The surface this minibinder covered on its target, the UPF0179 protein Maeo_1037 from Methanococcus aeolicus, was built around a strand with backbone available for pairing. Nearby loops and short helices added a mixture of hydrophobic and charged side chains.

Target sequence: MDKRITLIGSKIAKTGNEFIYCGVLEECSECRFKKICHDGLIVGKRYRIVSVRSAKHPCIAYGDGVKVIEVEPSNNFTILIESKKALEGLTLSHSDIQCNNILCKYYNLCHSEGMPEKYKIMELHEKIKCPKGNSLIKATVSTIN

Starting binder, 93 residues: MKLKELLFKQAEIILKFILRRPHQPVDLDLSDVDFPEELKKANKDIRAFKFRIDKEKGLYYFIYEMKDGTAVIFTYDRKTKEFIDVRIEKLEN

Structures and outcomes alike were computed rather than measured, so every verdict on binding was a prediction.

At the outset, binder Pro22, Gln24 and Val26 paired their backbones with target Cys22, Ile20 and Glu18, while the binder's sheet lay against target Ile102, Leu103 and Tyr107. Every replacement was made in the binder, and each variant was compared with the best design so far.

## Variant 1

Arg21Lys/Asp32Asn left predicted affinity about the same. Binder Lys21, long and positive like arginine, kept the hydrogen bond to the backbone of target Ala61 and still rested on Ala61 and Tyr62. Binder Asn32 stayed against target Ile12 and also reached Lys11. These conservative replacements were not kept.

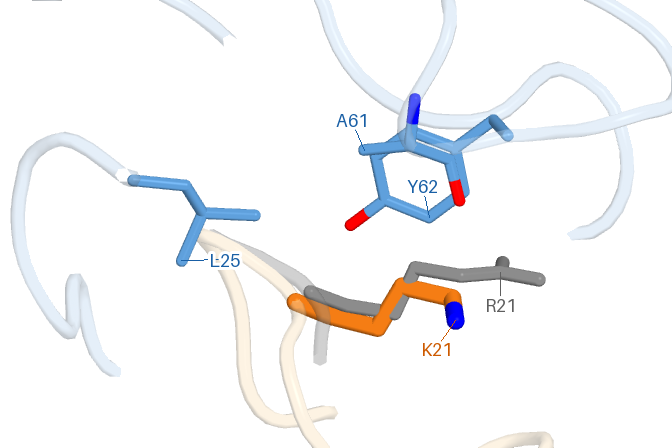
Arg21Lys is shown with the old side chain in gray, the new one in orange, and target Leu25, Ala61 and Tyr62 in blue. The close-ups each come from a single predicted structure, whose polar contacts are dashed; the discussion ignores those that don't recur across predictions.

## Variant 2

Gln24Gly/Arg52Phe was probably disfavored by the calculation and was dropped. Binder Gly24 lost the backbone pairing with target Ile20, perhaps because flexible glycine supports strands poorly. In the binder's second strand, Phe52 lay against target Ile102, Tyr107 and Asn108, without arginine's hydrogen bonds to the backbone of Ile102 and Cys104. The whole binder also sat differently, making blame hard to assign.

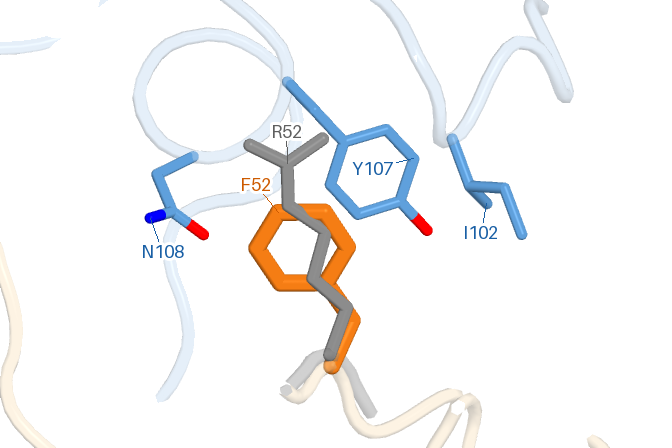
Arg52Phe is shown near target Ile102, Tyr107 and Asn108, with the old binder overlaid on the new pose.

## Variant 3

With Gln24Leu/Val26Ile, predicted affinity hardly moved. Both residues preserved their backbone pairing and added side-chain contact with target Ile20, while binder Glu89 left target Leu103. Extra hydrophobic contact along this strand brought no evident net benefit, and the starting design stayed.

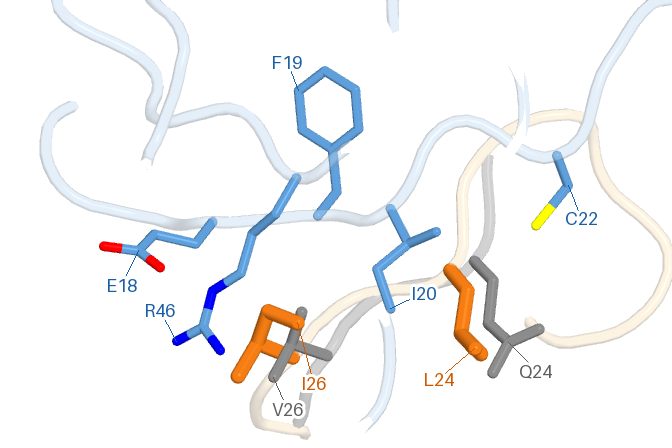
Gln24Leu/Val26Ile appears alongside target Glu18, Phe19, Ile20, Cys22 and Arg46.

## Variant 4

Gln24Lys/Val26Ile probably decreased predicted affinity and was set aside. Binder Lys24 remained paired with target Ile20 and formed a salt bridge with Glu113, but binder Pro25 came away from target Ile12. Only lysine in place of leucine distinguished this from the previous variant, so a salt bridge here was apparently insufficient in itself.

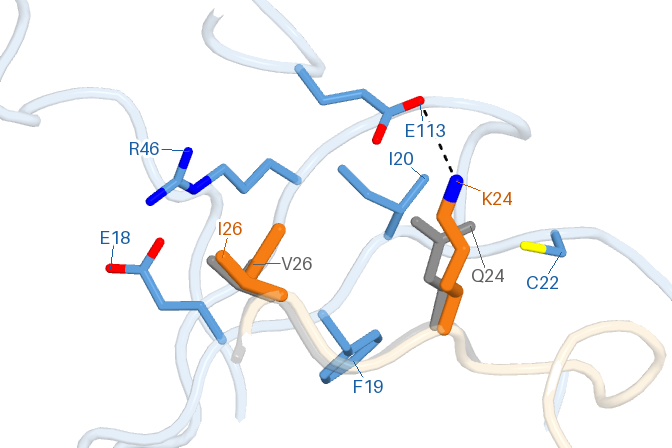
Gln24Lys/Val26Ile is drawn with target Glu18, Phe19, Ile20, Arg46 and Glu113.

## Variant 5

Gln24Arg/Ser31Glu increased predicted affinity and became the best design so far. Binder Arg24 kept the backbone pairing and bridged to target Glu113, and binder Val26 gained contact with target Ile20. Binder loop position 31 only grazed target Lys11, before and after, making arginine the likelier contributor. Since lysine had also reached that glutamate, the broad, flat guanidinium group may have mattered beyond its charge.

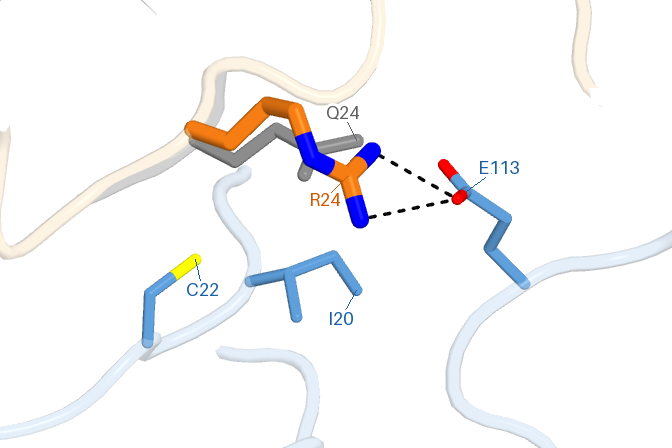
Gln24Arg is shown with target Ile20, Cys22 and Glu113.

## Variant 6

The calculation slightly favored Gln10Ile/Asp32Gln/Phe83Trp, and all three were carried forward. Binder positions 10, in the helix, and 83, in the fifth strand, had no lasting target contact with either side chain. Binder Gln32 merely brushed target Ile12, where aspartate had rested. Elsewhere, binder Phe17 met target Tyr62, but the replaced residues' own contacts did not explain the gain.

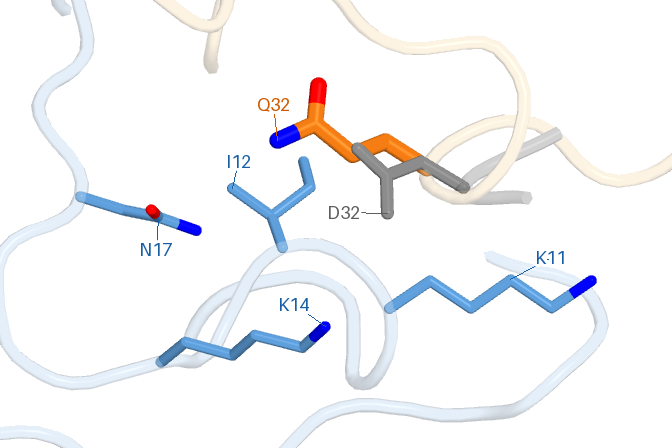
Asp32Gln appears beside target Lys11, Ile12, Lys14 and Asn17.

## Variant 7

Arg20His/Asp27Asn made no appreciable difference to predicted affinity and was not retained. Binder Arg20, initially salt-bridged to target Glu27, by now only skimmed it and Leu25, and histidine skimmed Leu25 alone. Binder position 27 stayed at the fringe of target Asn108. These loop residues seemingly had little to lose.

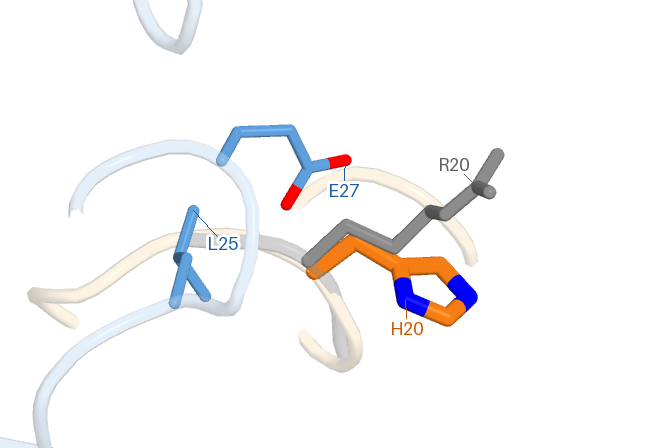
Arg20His is drawn near target Leu25 and Glu27.

## Variant 8

Arg20Lys/Arg24Pro sharply decreased predicted affinity and was discarded. Binder Lys20 remained peripheral. Binder Pro24 retained a backbone hydrogen bond with target Ile20 and touched Cys22, but the salt bridge to Glu113 disappeared, and neighboring binder His23 rearranged its contacts. Proline lacks both a charge and an amide hydrogen, which plausibly made it a poor fit for this paired strand.

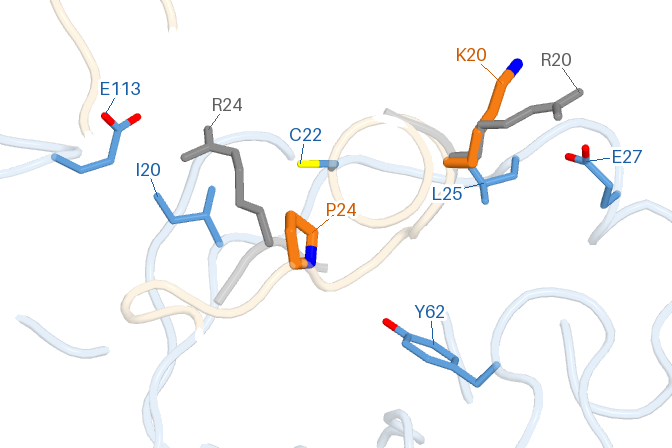
Arg20Lys/Arg24Pro is shown among target Ile20, Cys22, Leu25, Glu27, Tyr62 and Glu113.

## Variant 9

Lys2Ser/Arg20Asn/Gln32Ala was disfavored by the calculation and went no further. Binder position 2 lay off the interface, Asn20 stayed marginal, and Ala32 gave up glutamine's faint contacts. The cost may have been indirect, since binder Arg21 lost its hold on target Ala61 and binder Phe17 left target Tyr62.

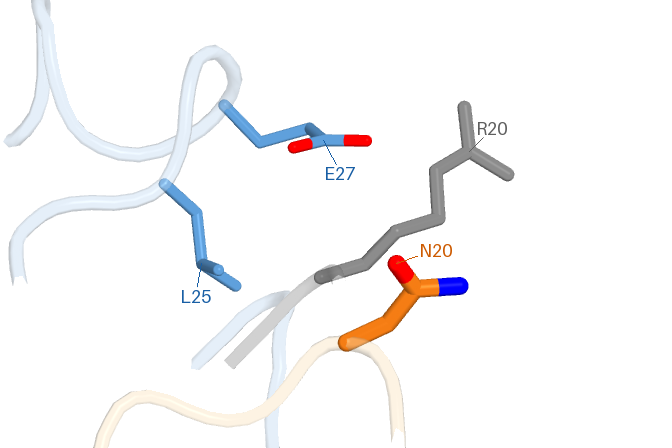
Arg20Asn appears with target Leu25 and Glu27.

## Variant 10

Arg21Gly/Arg52Val was favored by the calculation and became the best design so far. Binder Gly21 surrendered the hydrogen bond to target Ala61, and binder Val52 those to target Ile102 and Cys104, though it still leaned on Tyr107. Meanwhile, binder helix residues Ile13 and Phe17 settled against target Lys11. Glycine may have let the loop adjust, and valine suits strands, but neither was tested alone. Losing hydrogen bonds, then, did not necessarily lower predicted affinity.

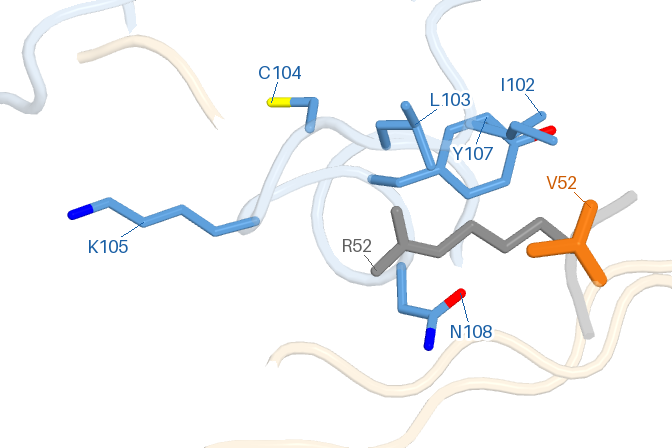
Arg52Val is shown beside target Ile102, Leu103, Cys104 and Tyr107.

## Variant 11

With Phe17His/Pro22Leu/Val26Leu, predicted affinity fell steeply, so none was kept. Binder His17 exchanged phenylalanine's packing against target Lys11, Gly63 and Asp64 for a hydrogen bond to the Gly63 backbone. Binder Leu22 stayed paired but lost target His38, while binder Leu26 kept valine's partners. Losing a hydrophobic ring and proline's rigidity could each have contributed.

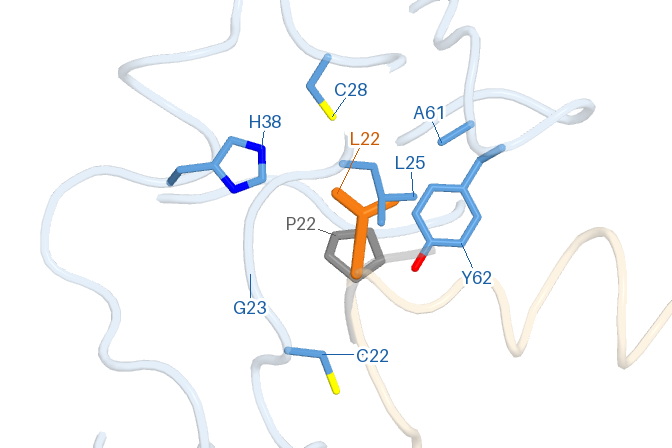
Pro22Leu is drawn among target Cys22, Leu25, His38 and Tyr62.

## Variant 12

Arg20Trp/Glu65Val decreased predicted affinity and was left behind. Despite its bulk, binder Trp20 only grazed target Leu25 and Ala61, as arginine had. In the binder's third strand, Val65 lost glutamate's glancing contact with target Leu103 and Lys105. Such small direct changes offered no clear explanation.

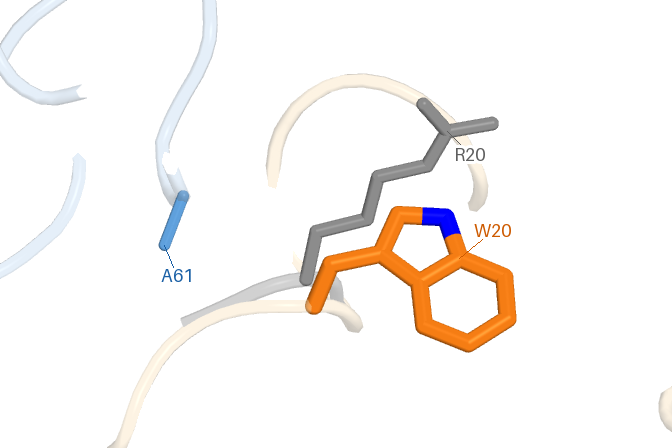
Arg20Trp appears next to target Ala61.

## Variant 13

The calculation disfavored Val52Arg/Glu56Lys, and the best design so far stood. Binder Arg52 regained its hydrogen bonds to the backbone of target Ile102 and Cys104, while binder loop position 56 stayed off the interface. However, binder Asp27 lost its salt bridge to target Arg46, and binder Phe17 slipped from target Asp64. Accommodating arginine may have compromised the fit elsewhere.

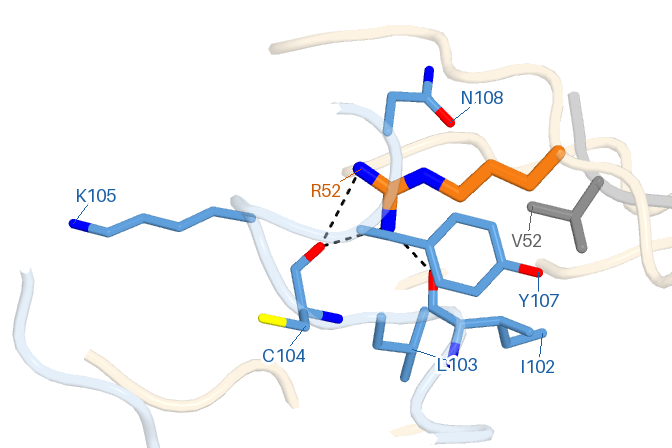
Val52Arg is shown with target Ile102, Cys104 and Tyr107.

## Variant 14

Lys16Glu/Val26Ile/Gln32Ile lowered predicted affinity and was not adopted. Binder helix position 16 remained marginal, and Ile26 kept valine's partners. Binder Gln32 had by now developed hydrogen bonds with target Lys14, Thr15 and Asn17, whereas isoleucine simply rested on Asn17. Losing that polar network was a plausible cause, though it was not isolated.

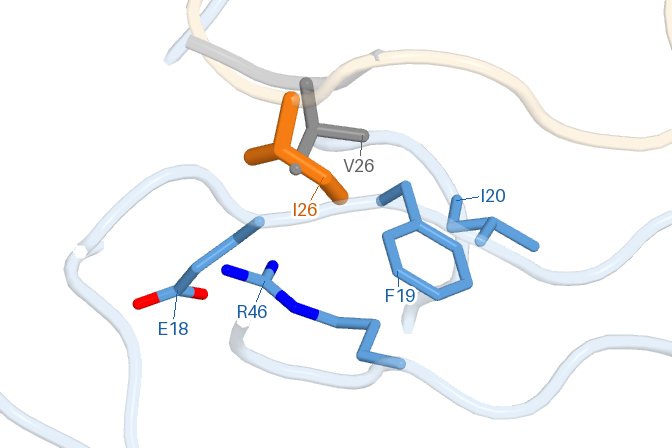
Val26Ile is drawn against target Glu18, Phe19, Ile20 and Arg46.

## Variant 15

With Arg20His/Val52Arg, predicted affinity decreased, and neither was kept. Binder His20 hydrogen-bonded to the backbone of target Ala61, and binder Arg52 to that of target Ile102 and Cys104. As in variant 13, binder Phe17 and His23 lost their packing against target Asp64 and Thr6, respectively. The repetition pointed toward the shared arginine as the liability.

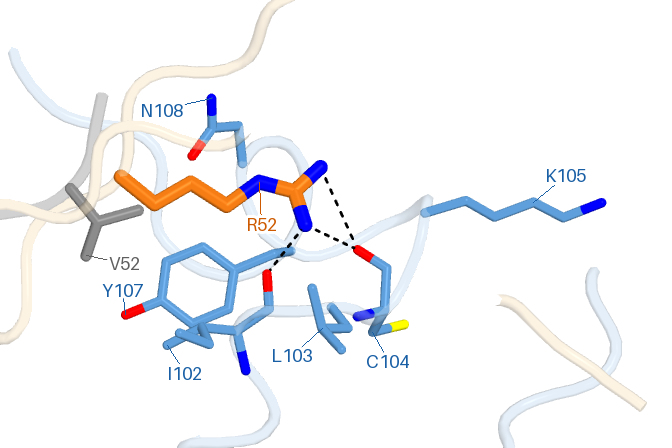
Val52Arg appears near target Ile102, Cys104, Tyr107 and Asn108.

## Variant 16

Lys16Trp/His23Leu was neither favored nor disfavored by the calculation, leaving the best design so far in place. In the binder's first strand, Leu23 still touched target Ile8 and Tyr21 but lost histidine's contacts with Thr6, Leu7 and Phe19. Binder Trp16 gained packing and a backbone hydrogen bond with target Gly63. The gains and losses may have canceled.

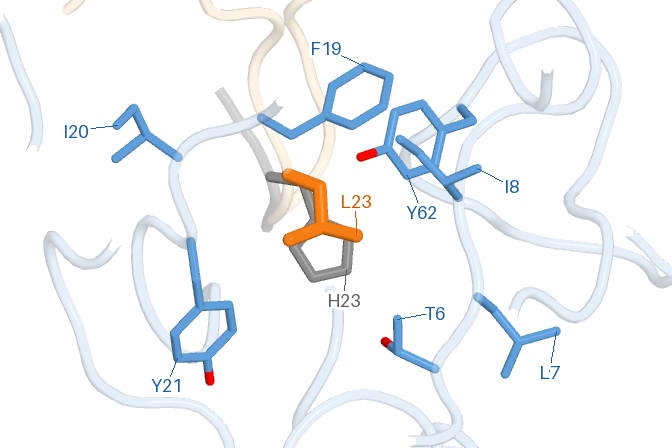
His23Leu is shown among target Thr6, Leu7, Ile8, Phe19, Tyr21 and Tyr62.

## Variant 17

Gly21Arg/Arg24Leu was strongly disfavored by the calculation and was rejected. Binder Arg21 recovered target Ala61 and Tyr62, but binder Ile13 and Phe17 withdrew from target Lys11. Binder Leu24 kept its backbone pairing while losing target Cys22 and the salt bridge to Glu113. Undoing features of two earlier gains together may explain the size of the drop.

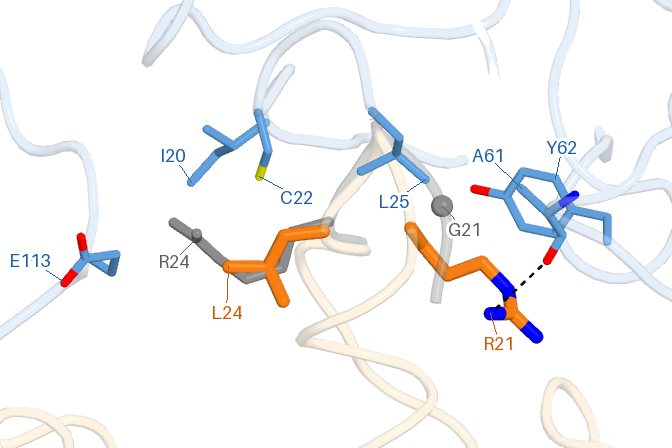
Gly21Arg/Arg24Leu is drawn with target Ile20, Cys22, Leu25, Ala61, Tyr62 and Glu113.

## What the predictions favored

The overall best was variant 10, carrying Gln10Ile/Arg21Gly/Gln24Arg/Ser31Glu/Asp32Gln/Arg52Val/Phe83Trp. The calculation favored it far above the start, and its interface was predicted with moderate confidence.

Final binder sequence: MKLKELLFKIAEIILKFILRGPHRPVDLDLEQVDFPEELKKANKDIRAFKFVIDKEKGLYYFIYEMKDGTAVIFTYDRKTKEWIDVRIEKLEN

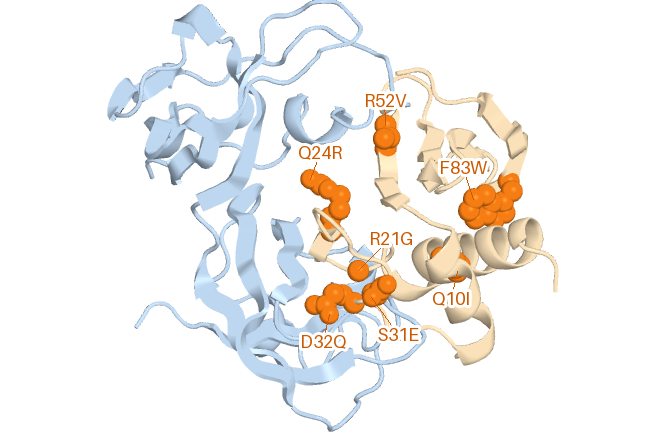
The final complex is shown with the target in pale blue, the binder in pale orange, and side chains differing from the start as orange spheres.

Because replacements always came in groups, preferences at single positions remained inferences. The predictions favored backbone pairing with target Glu18, Ile20 and Cys22, supported by a rigid binder Pro22, an Arg24 reaching target Glu113, and a compact hydrophobic residue such as valine at binder position 26. Binder His23 fitted among target Thr6, Ile8, Phe19 and Tyr21, although leucine was tolerated alongside binder Trp16.

Around that core, they favored hydrophobic binder helix residues, Ile13, Phe17 and Ile18, against target Lys11, a glycine at binder position 21, and a polar binder Gln32 beside target Lys14. On the binder's sheet, small Val52 met target Tyr107, while binder Tyr61, Ile63 and Ile73 covered target Ile102 and Leu103.

The binder changes to avoid, by these predictions, were proline at 24, and probably glycine or lysine there; histidine at 17 together with leucine at 22; nonpolar replacements for Gln32; and a return to arginine at 21 or 52, whose local hydrogen bonds came with lost packing elsewhere.